Researcher: The target is a DUF7674 family protein from Lactococcus taiwanensis, and the site lies on its helices. The binder is a nanobody, numbered sequentially rather than by an antibody scheme.

Target sequence: MINYDNANYVLINKFPKMREIYLEDEDYYEDLPYLFYESEFTPYIMKLIDTNSITQLKEVFEFIEKLLEMGDERLRTLVGVSVVESLFFENKFMENFEELSKLMGKHTLMEFHQCTDFKNRIENEQKK

Starting binder: QVQLVESGGSLVQPGGSLRLSCAASGRTGILYAMGWFRQAPGKEREFVAAINLRWGAINYADSAKGRFTLSRDNTKNTVYLQMNSLKPDDTAVYYCAAKLPGTTSLREEDFNYWGQGTQVTVSS

A model of the two together, with the target as the first chain:
């Protein structure tokens, strides 16, 4: 079962590097999954992009897709905000989006599309 | 760990203006939204206004629209609530609140950090 309450557990069981980081400051992250995902998982993804680590990137995006497909509403919102939005604001990520999107499932692509739509809506409202 | 400190609450006459400030300190880079709630005597605390720190979008309660303006400084560590055309009904303790990522809602229970409040009193 994948939900907001076990989000940190699911992440650290899948990625040994995330487990190492989590265990160094477990009390700090234990009740703050959005902090752990935003501050540690998203930077980990950016490092994989920087090192062109395609196999690990495939694994990451399969994991993200699983959380978005099978997670509860709170977990989907957390992933949408702390991972997807965070990546959307990374220039290096978006510069590579065409190639990276080939590693994404439909739920993940939908989240990025929603970011583009929201950006456009905000820009139109502020021009008035 | 984030601390919020409000300032600017005062006694003002009806029709007057007042500017509230909220300074955030600590690990502020993780904040997703900041804003203001208020609690009048005998009432529940209610939403006033908030700004999404990532997107820049601002939401106002109906009671604040047209009279109150929320803004932030360039560092995103301080938000301001400019209150114009103040009415006795605006009398309340005003609380700064800040929210971590996780939900997009602006309900009171979704805000993680709170200031101690600043009193605004509007009376002749």
């Amino acid at each position: 079962m994948i939900n907001y309450d076990n989000a940190n557990y699911v992440l650290i069981n899948k990625f040994p590097k995330m487990r190492e980081i989590y265990l160094e400051d477990e009390d700090y992250y234990e009740d703050l999954p959005y902090l752990f995902y935003e501050s540690e998982f998203t930077p980990y993804i950016m490092k994989l992009i920087d090192t062109n680590s395609i196999t690990q990137l495939k694994e990451v995006f399969e994991f993200i897709e699983k959380l978005l497909e099978m997670g509860d509403e709170r977990l989907r919102t957390l992933v949408g905000v702390s991972v997807v939005e965070s990546l959307f604001f990374e220039n290096k990520f978006m510069e590579n989006f065409e190639e990276l999107s080939k590693l994404m499932g439909k739920h993940t692509l939908m989240e990025f599309h929603q970011c583009t739509d929201f950006k456009n809506r905000i820009e139109n409202e502020q021009k008035k | 760990q984030v601390q919020l400190v409000e300032s600017g609450g005062s006694l003002v006459q009806p029709g007057g203006s007042l500017r509230l400030s909220c300074a955030a300190s600590g690990r502020t880079g993780i904040l997703y939204a900041m804003g203001w709630f208020r609690q009048a005597p005998g009432k529940e605390r209610e939403f006033v206004a908030a700004i999404n720190l990532r997107w820049g979008a601002i939401n106002y309660a109906d009671s604040a629209k047209g009279r109150f303006t929320l803004s932030r400084d360039n560092t995103k560590n301080t938000v301001y609530l400019q209150m114009n055309s103040l009415k006795p009904d605006d009398t309340a303790v005003y609380y700064c609140a800040a929210k971590l990522p996780g939900t997009t809602s602006l309900r009171e229970e979704d805000f993680n950090y709170w200031g101690q409040g600043t009193q605004v009193t509007v009376s002749s």

Modeller: All the structures and binding effects here come from computational prediction, not laboratory measurement.

Researcher: The first candidate makes R54L and W55L in the binder's CDR2 loop. Arg54 forms salt bridges with target Glu38 and Glu85, while Trp55 hydrogen-bonds to Glu85 and lies against a patch including Phe88, Phe89 and Phe118. What do these substitutions do to binding?

Modeller: They greatly weaken predicted binding, leaving no reliable pose. Leucines probably replace neither the charge nor the broad aromatic surface.

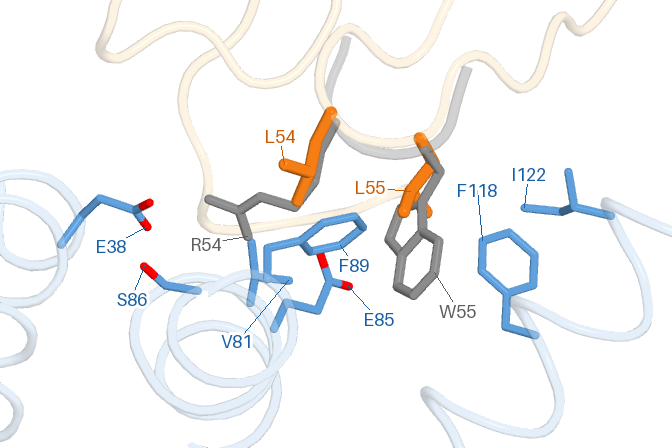
R54L and W55L overlaid on the earlier pose near target Glu38, Glu85 and Phe118, with old side chains gray, new ones orange and target residues blue. Each close-up shows one of several predicted models, with close polar atoms joined by dashes; the text counts only contacts that most of the models share.

Researcher: Explain briefly how R54M with G102L changes binding. Arg54 pairs with the target's glutamates, and Gly102, in CDR3, grazes target Tyr34, Thr77, Leu78 and Val81.

Modeller: It sharply erodes predicted binding, and the binder's placement is uncertain. Methionine is long but uncharged, so lost salt bridges are a plausible cause, though Leu102 may contribute.

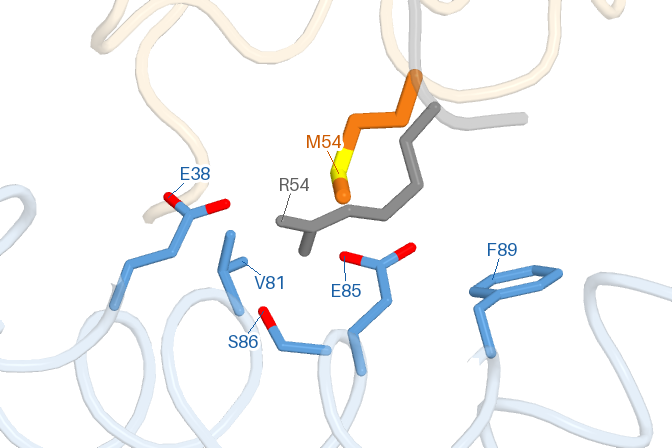
R54M beside target Glu38, Val81 and Glu85.

Researcher: Is binding diminished with I30L and W55F? Ile30, in CDR1, rests on target Leu35, and Trp55 covers the aromatic patch.

Modeller: No, predicted binding is greatly enhanced, making this the best design so far. Phe55 keeps most of the patch but gives up Ile122 and the Glu85 hydrogen bond, and Leu30 only brushes the target. Binder Ala57 now meets target Phe118 and Ile122, and the Gly56 backbone bonds to target Gln126, while binder Arg27 and Leu100 lose their contacts. The smaller ring may let CDR2 settle closer, but neither substitution is isolated.

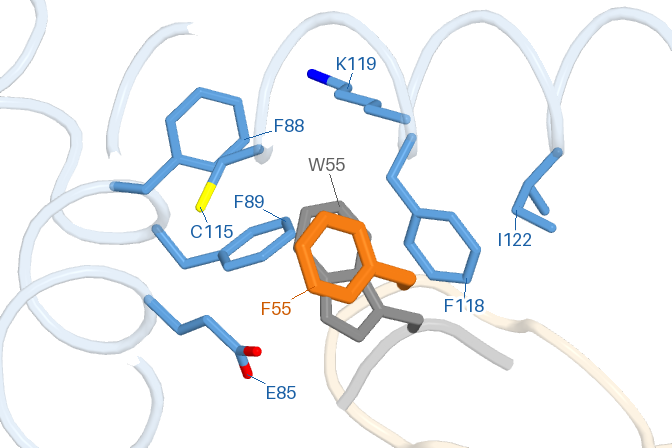
W55F among target Phe88, Phe89 and Phe118.

Researcher: Building on that, say whether L30T, R54H and G102N raise binding. Leu30 and Gly102 touch the target lightly, while Arg54 holds both glutamates.

Modeller: They don't; predicted binding falls steeply, with no dependable pose. Histidine is shorter and mostly neutral, so it probably cannot bridge the two acids.

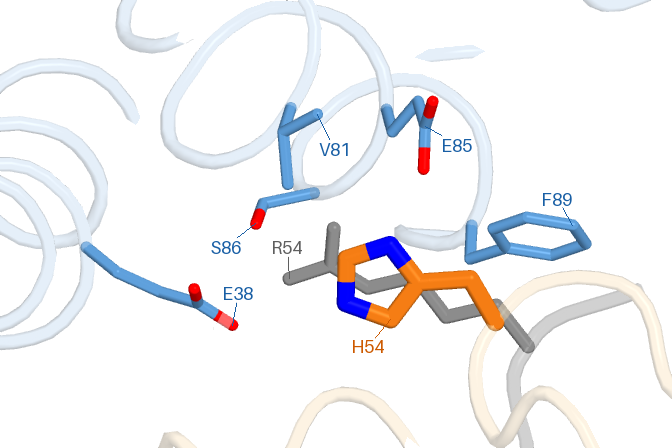
R54H near target Glu38, Glu85 and Ser86.

Researcher: What do Y32W and F55M do? Tyr32, in CDR1, touches target Val81 and hydrogen-bonds to Glu85, and Phe55 sits on the aromatic patch.

Modeller: They weaken modelled binding substantially. Trp32 keeps tyrosine's contacts, but Met55 loses target Phe88 and Lys119, and its neighbours let go of Gln126 and Ile122. A flexible chain may seat CDR2 less well than a flat ring.

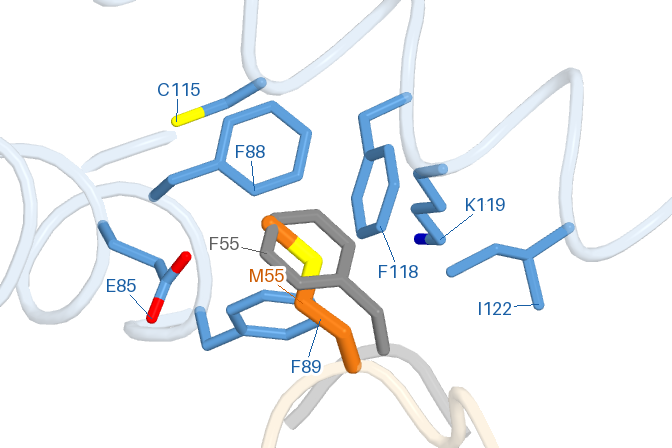
F55M with target Phe88, Phe89, Phe118 and Lys119.

Researcher: How do G56E and G102I change binding? The Gly56 backbone bonds to target Gln126, and Gly102 skims target Tyr34 and Val81.

Modeller: They erode predicted binding severely. Ile102 rests against Tyr34, but Glu56 has no lasting contact, and binder Pro101 shifts from target Glu38 to Tyr34. Added bulk in CDR3 may displace the binder, or the new acid may suit this acidic target poorly.

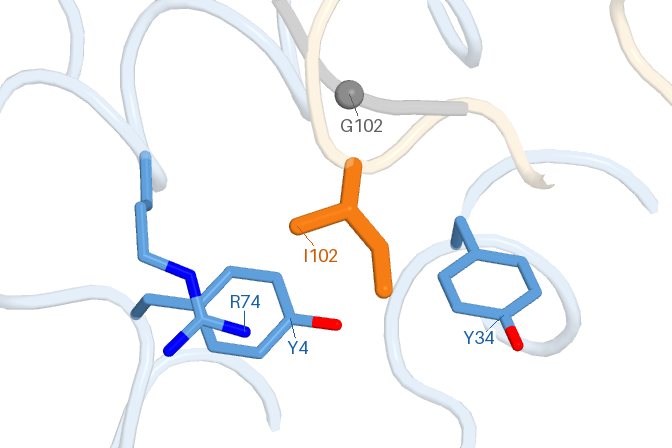
G102I near target Tyr4, Tyr34 and Arg74, with the old binder overlaid on the new pose.

Researcher: Is binding diminished with R54S and T104L? Besides its salt bridges, Arg54 bonds to the backbone of target Val81, a residue that CDR3's Thr104 just reaches.

Modeller: Yes, it is predicted to be much diminished, and no clear pose emerges. Serine likely lacks both the reach and the charge needed at position 54.

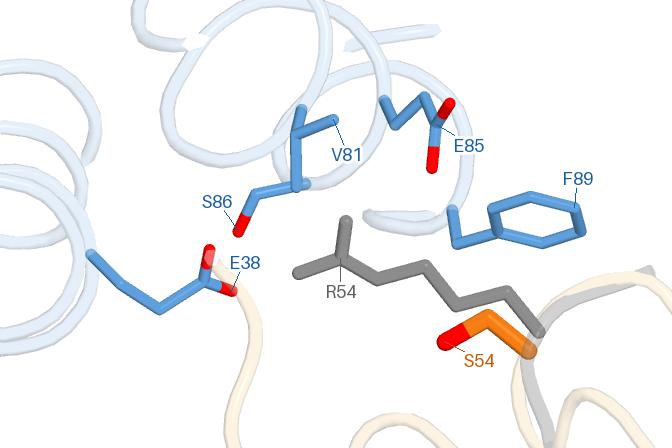
R54S overlaid on the earlier pose beside target Glu38, Val81 and Glu85.

Researcher: Say whether L30F, F55G and G56N raise binding. Leu30 brushes target Leu35, Phe55 covers the aromatic patch, and Gly56 bonds to target Gln126.

Modeller: They don't; computed binding drops a long way, without a trustworthy pose. Removing the ring at 55 presumably leaves the hydrophobic patch uncovered, although the other substitutions could matter too.

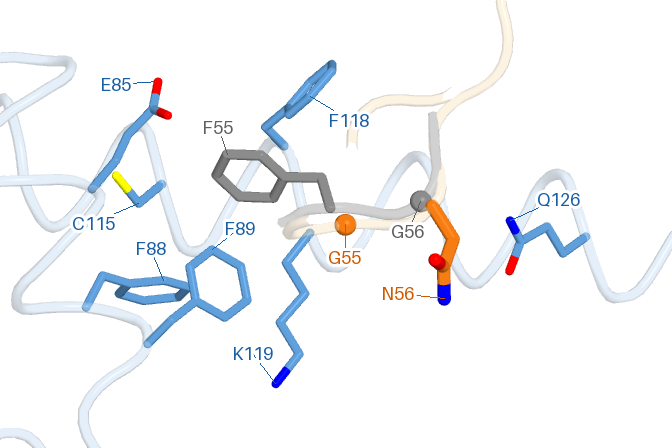
F55G and G56N overlaid on the earlier pose near target Phe88, Phe118 and Gln126.

Researcher: What do F55W, G102E and T103S do? Phe55 occupies the patch, while Gly102 and Thr103 graze target Tyr34.

Modeller: They greatly weaken predicted binding. Trp55 regains target Ile122 and the Glu85 hydrogen bond, yet binder Gly56 loses Gln126 and Ala57 loses Phe118. Glu102 and Ser103 make only glancing contact. This fits the larger ring holding its neighbours away, though the added negative charge may also hurt.

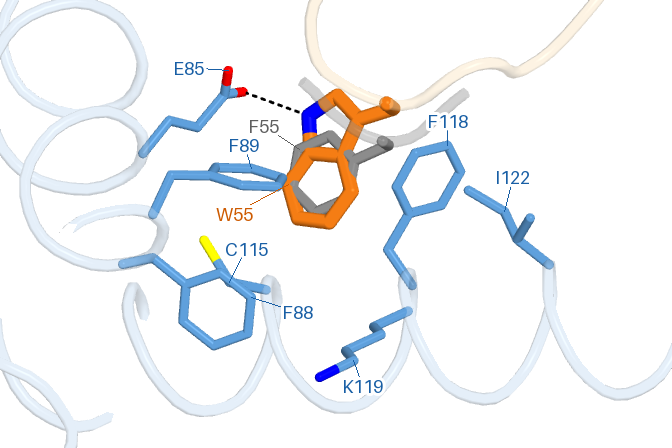
F55W among target Glu85, Phe118 and Ile122.

Researcher: Explain how R27L, A57S and T104R change binding. Arg27, in CDR1, has no stable contact, Ala57 lies against target Phe118 and Ile122, and Thr104 skims target Val81.

Modeller: They boost predicted binding, and this becomes the best design so far. Arg104 lies against Val81 and forms a salt bridge with target Glu85. Ser57 keeps alanine's contacts, and Leu27 remains unengaged. The new charge pairing is the likeliest reason, though it is not tested alone.

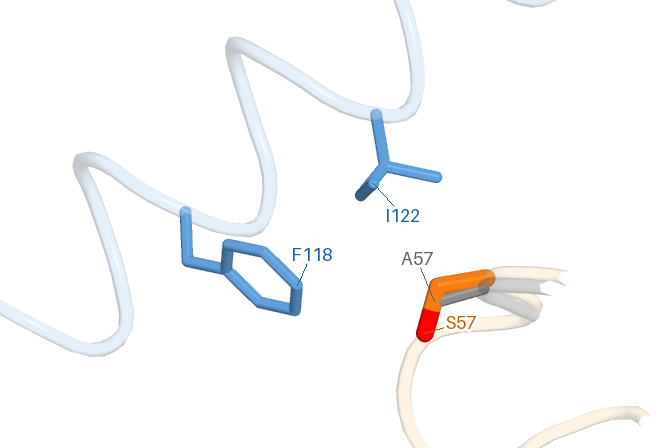
A57S beside target Phe118 and Ile122.

Researcher: Is binding diminished when Y32K and R54H are added to that design? Both old residues engage target Val81 and Glu85.

Modeller: Yes, heavily in the prediction, and the pose is unresolved. Lysine at 32 apparently cannot make up for losing both the tyrosine ring and the well-placed charge of Arg54.

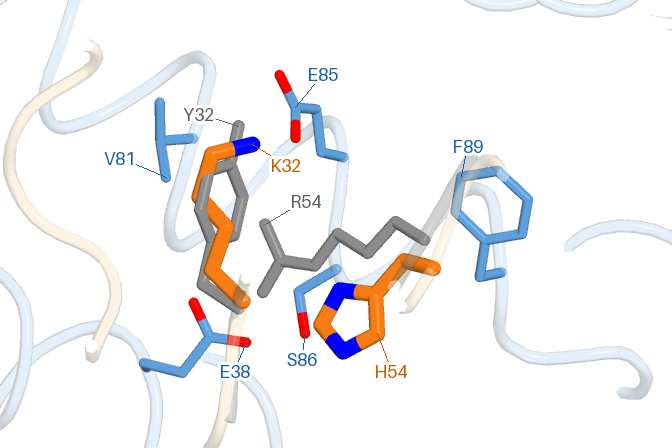
Y32K and R54H overlaid on the earlier pose near target Glu38, Val81 and Glu85.

Researcher: Say whether Y32H and G56P raise binding. Tyr32 hydrogen-bonds to target Glu85, and Gly56 to target Gln126.

Modeller: They don't; expected binding is far lower, with no convincing placement. Histidine may fall short of Glu85, and proline, which restricts the backbone and lacks an amide hydrogen, may distort CDR2.

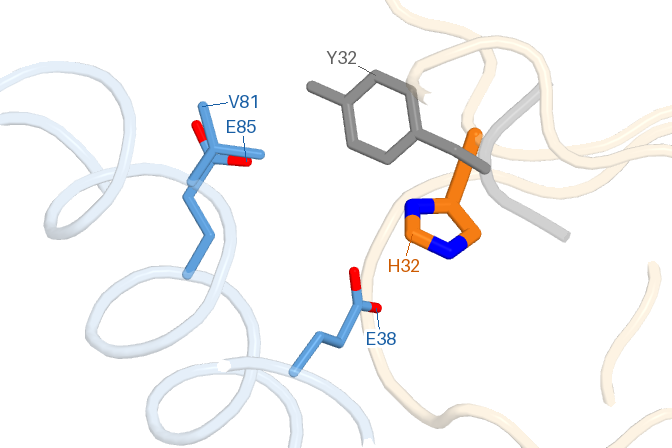
Y32H with target Glu38, Val81 and Glu85.

Researcher: What do G56R and R107G do? Gly56 has that backbone bond to target Gln126, and Arg107, in CDR3, has no consistent target partner.

Modeller: They strengthen predicted binding, so both join the best design so far. Arg56 keeps the backbone bond and Gly107 stays unengaged, so the contacts don't explain the gain.

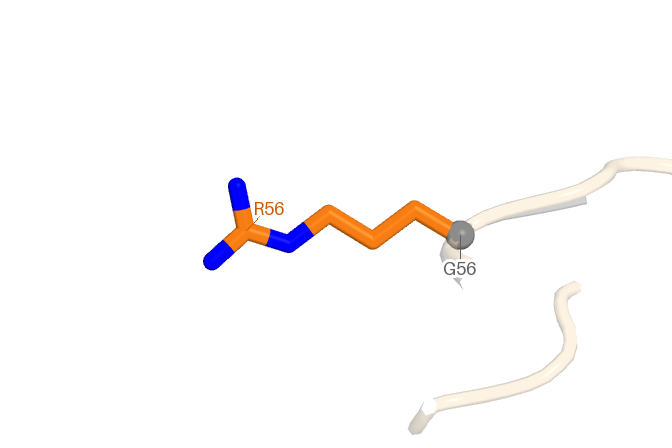
G56R, with no target residue close enough to be drawn.

Researcher: From there, is binding diminished with G102F and T103F? Gly102 lightly touches target Tyr34 and Val81, and Thr103 target Tyr34 and Thr77.

Modeller: Yes, modelled binding is far weaker, and no reliable pose remains. With CDR2 unchanged, this suggests that this stretch of CDR3 cannot accommodate two large rings.

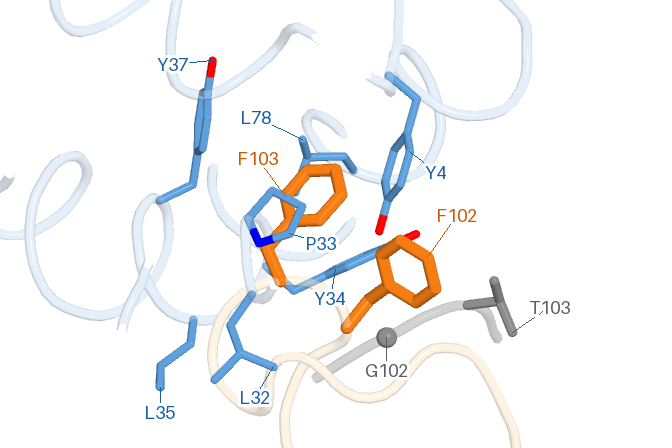
G102F and T103F overlaid on the earlier pose near target Tyr34, Tyr37 and Leu78.

Researcher: How do F55H and G102L change binding? Phe55 contacts the target's phenylalanines, and Gly102 sits near target Tyr34.

Modeller: They erode predicted binding drastically and leave the placement uncertain. Histidine may be too polar for the patch, and leucine may crowd CDR3.

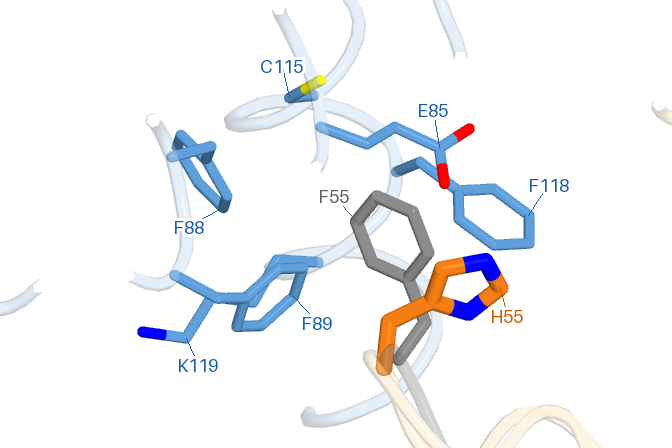
F55H overlaid on the earlier pose among target Phe88, Phe89 and Phe118.

Researcher: Say whether R54H with G102D raises binding. Arg54 spans target Glu38 and Glu85, and Gly102 grazes target Tyr34 and Val81.

Modeller: It doesn't; predicted binding is much lower. His54 touches Val81 and hydrogen-bonds to Glu85 but forms no salt bridge, and Asp102 only brushes target Thr77. Binder Arg56 also loses Gln126. Removing a positive charge while adding a negative one probably works against this acidic site.

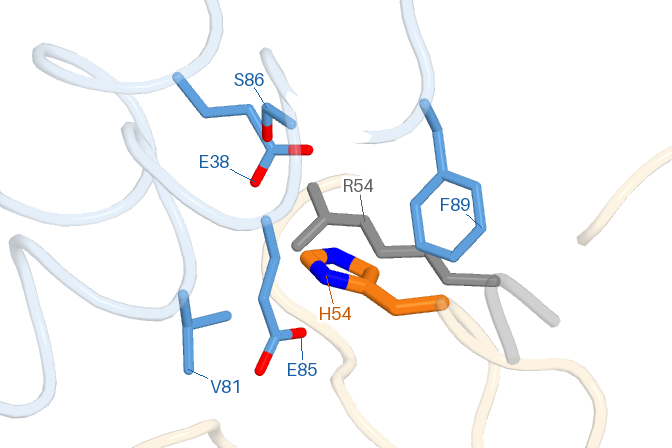
R54H beside target Glu38, Val81 and Glu85.

Researcher: What do L30S, R54K and S57L do? Leu30 skims target Leu35, Arg54 bridges the glutamates, and Ser57 meets target Phe118 and Ile122.

Modeller: They weaken computed binding considerably. Ser30 stays marginal and Leu57 keeps serine's partners, but Lys54 retains only the Glu38 salt bridge, and binder Phe55 loses target Cys115 and Lys119. Charge alone seems insufficient at 54, perhaps because arginine's broad guanidinium group can bond in several directions across a wider span.

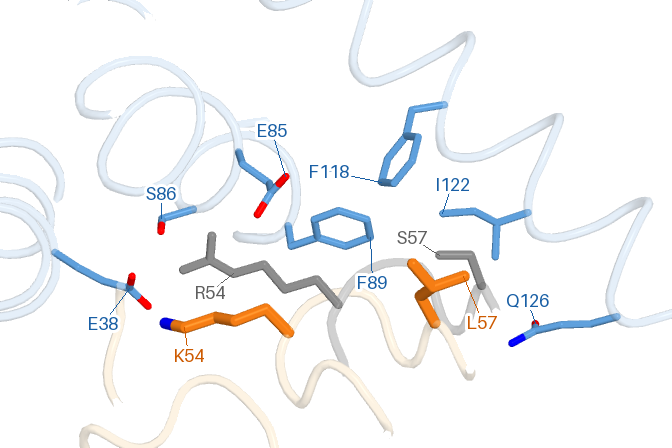
R54K and S57L with target Glu38, Glu85, Phe118 and Ile122.

Researcher: Which design comes out best overall?

Modeller: The one carrying R27L, I30L, W55F, G56R, A57S, T104R and R107G. It is predicted to bind far better than the start, with a confidently modelled interface.

Its sequence: QVQLVESGGSLVQPGGSLRLSCAASGLTGLLYAMGWFRQAPGKEREFVAAINLRFRSINYADSAKGRFTLSRDNTKNTVYLQMNSLKPDDTAVYYCAAKLPGTRSLGEEDFNYWGQGTQVTVSS

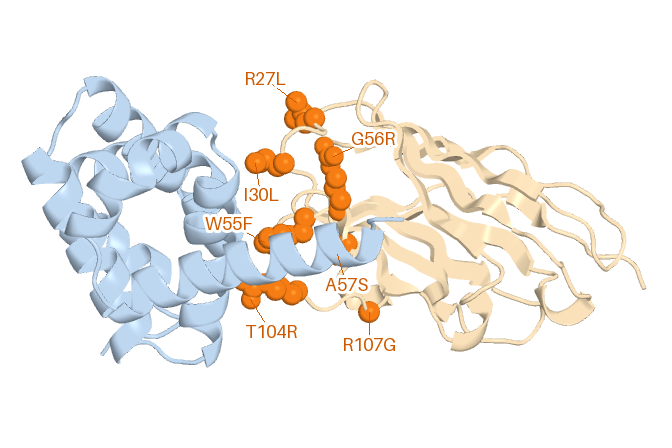
The whole final complex, with the target pale blue, the binder pale orange and side chains that differ from the start as orange spheres.

Researcher: What does this target want from a binder?

Modeller: The predictions favor arginines facing its acids and a compact aromatic ring on its hydrophobic patch. Binder Arg54 bridges target Glu38 and Glu85, while binder Arg104 and Tyr32 converge on Glu85 and Val81, and Pro101 rests against Glu38. Binder Phe55 covers target Phe88, Phe89 and Phe118. Beside it, the backbone at 56 bonds to target Gln126, and a small residue at 57 is enough to reach Phe118 and Ile122.

They disfavor replacing Arg54, even with lysine, exchanging Tyr32, or making position 55 larger, polar or nonaromatic. They also favor keeping Gly102, since every candidate with a side chain there fares much worse. Because the substitutions always come in groups, each of these single-position preferences remains an inference.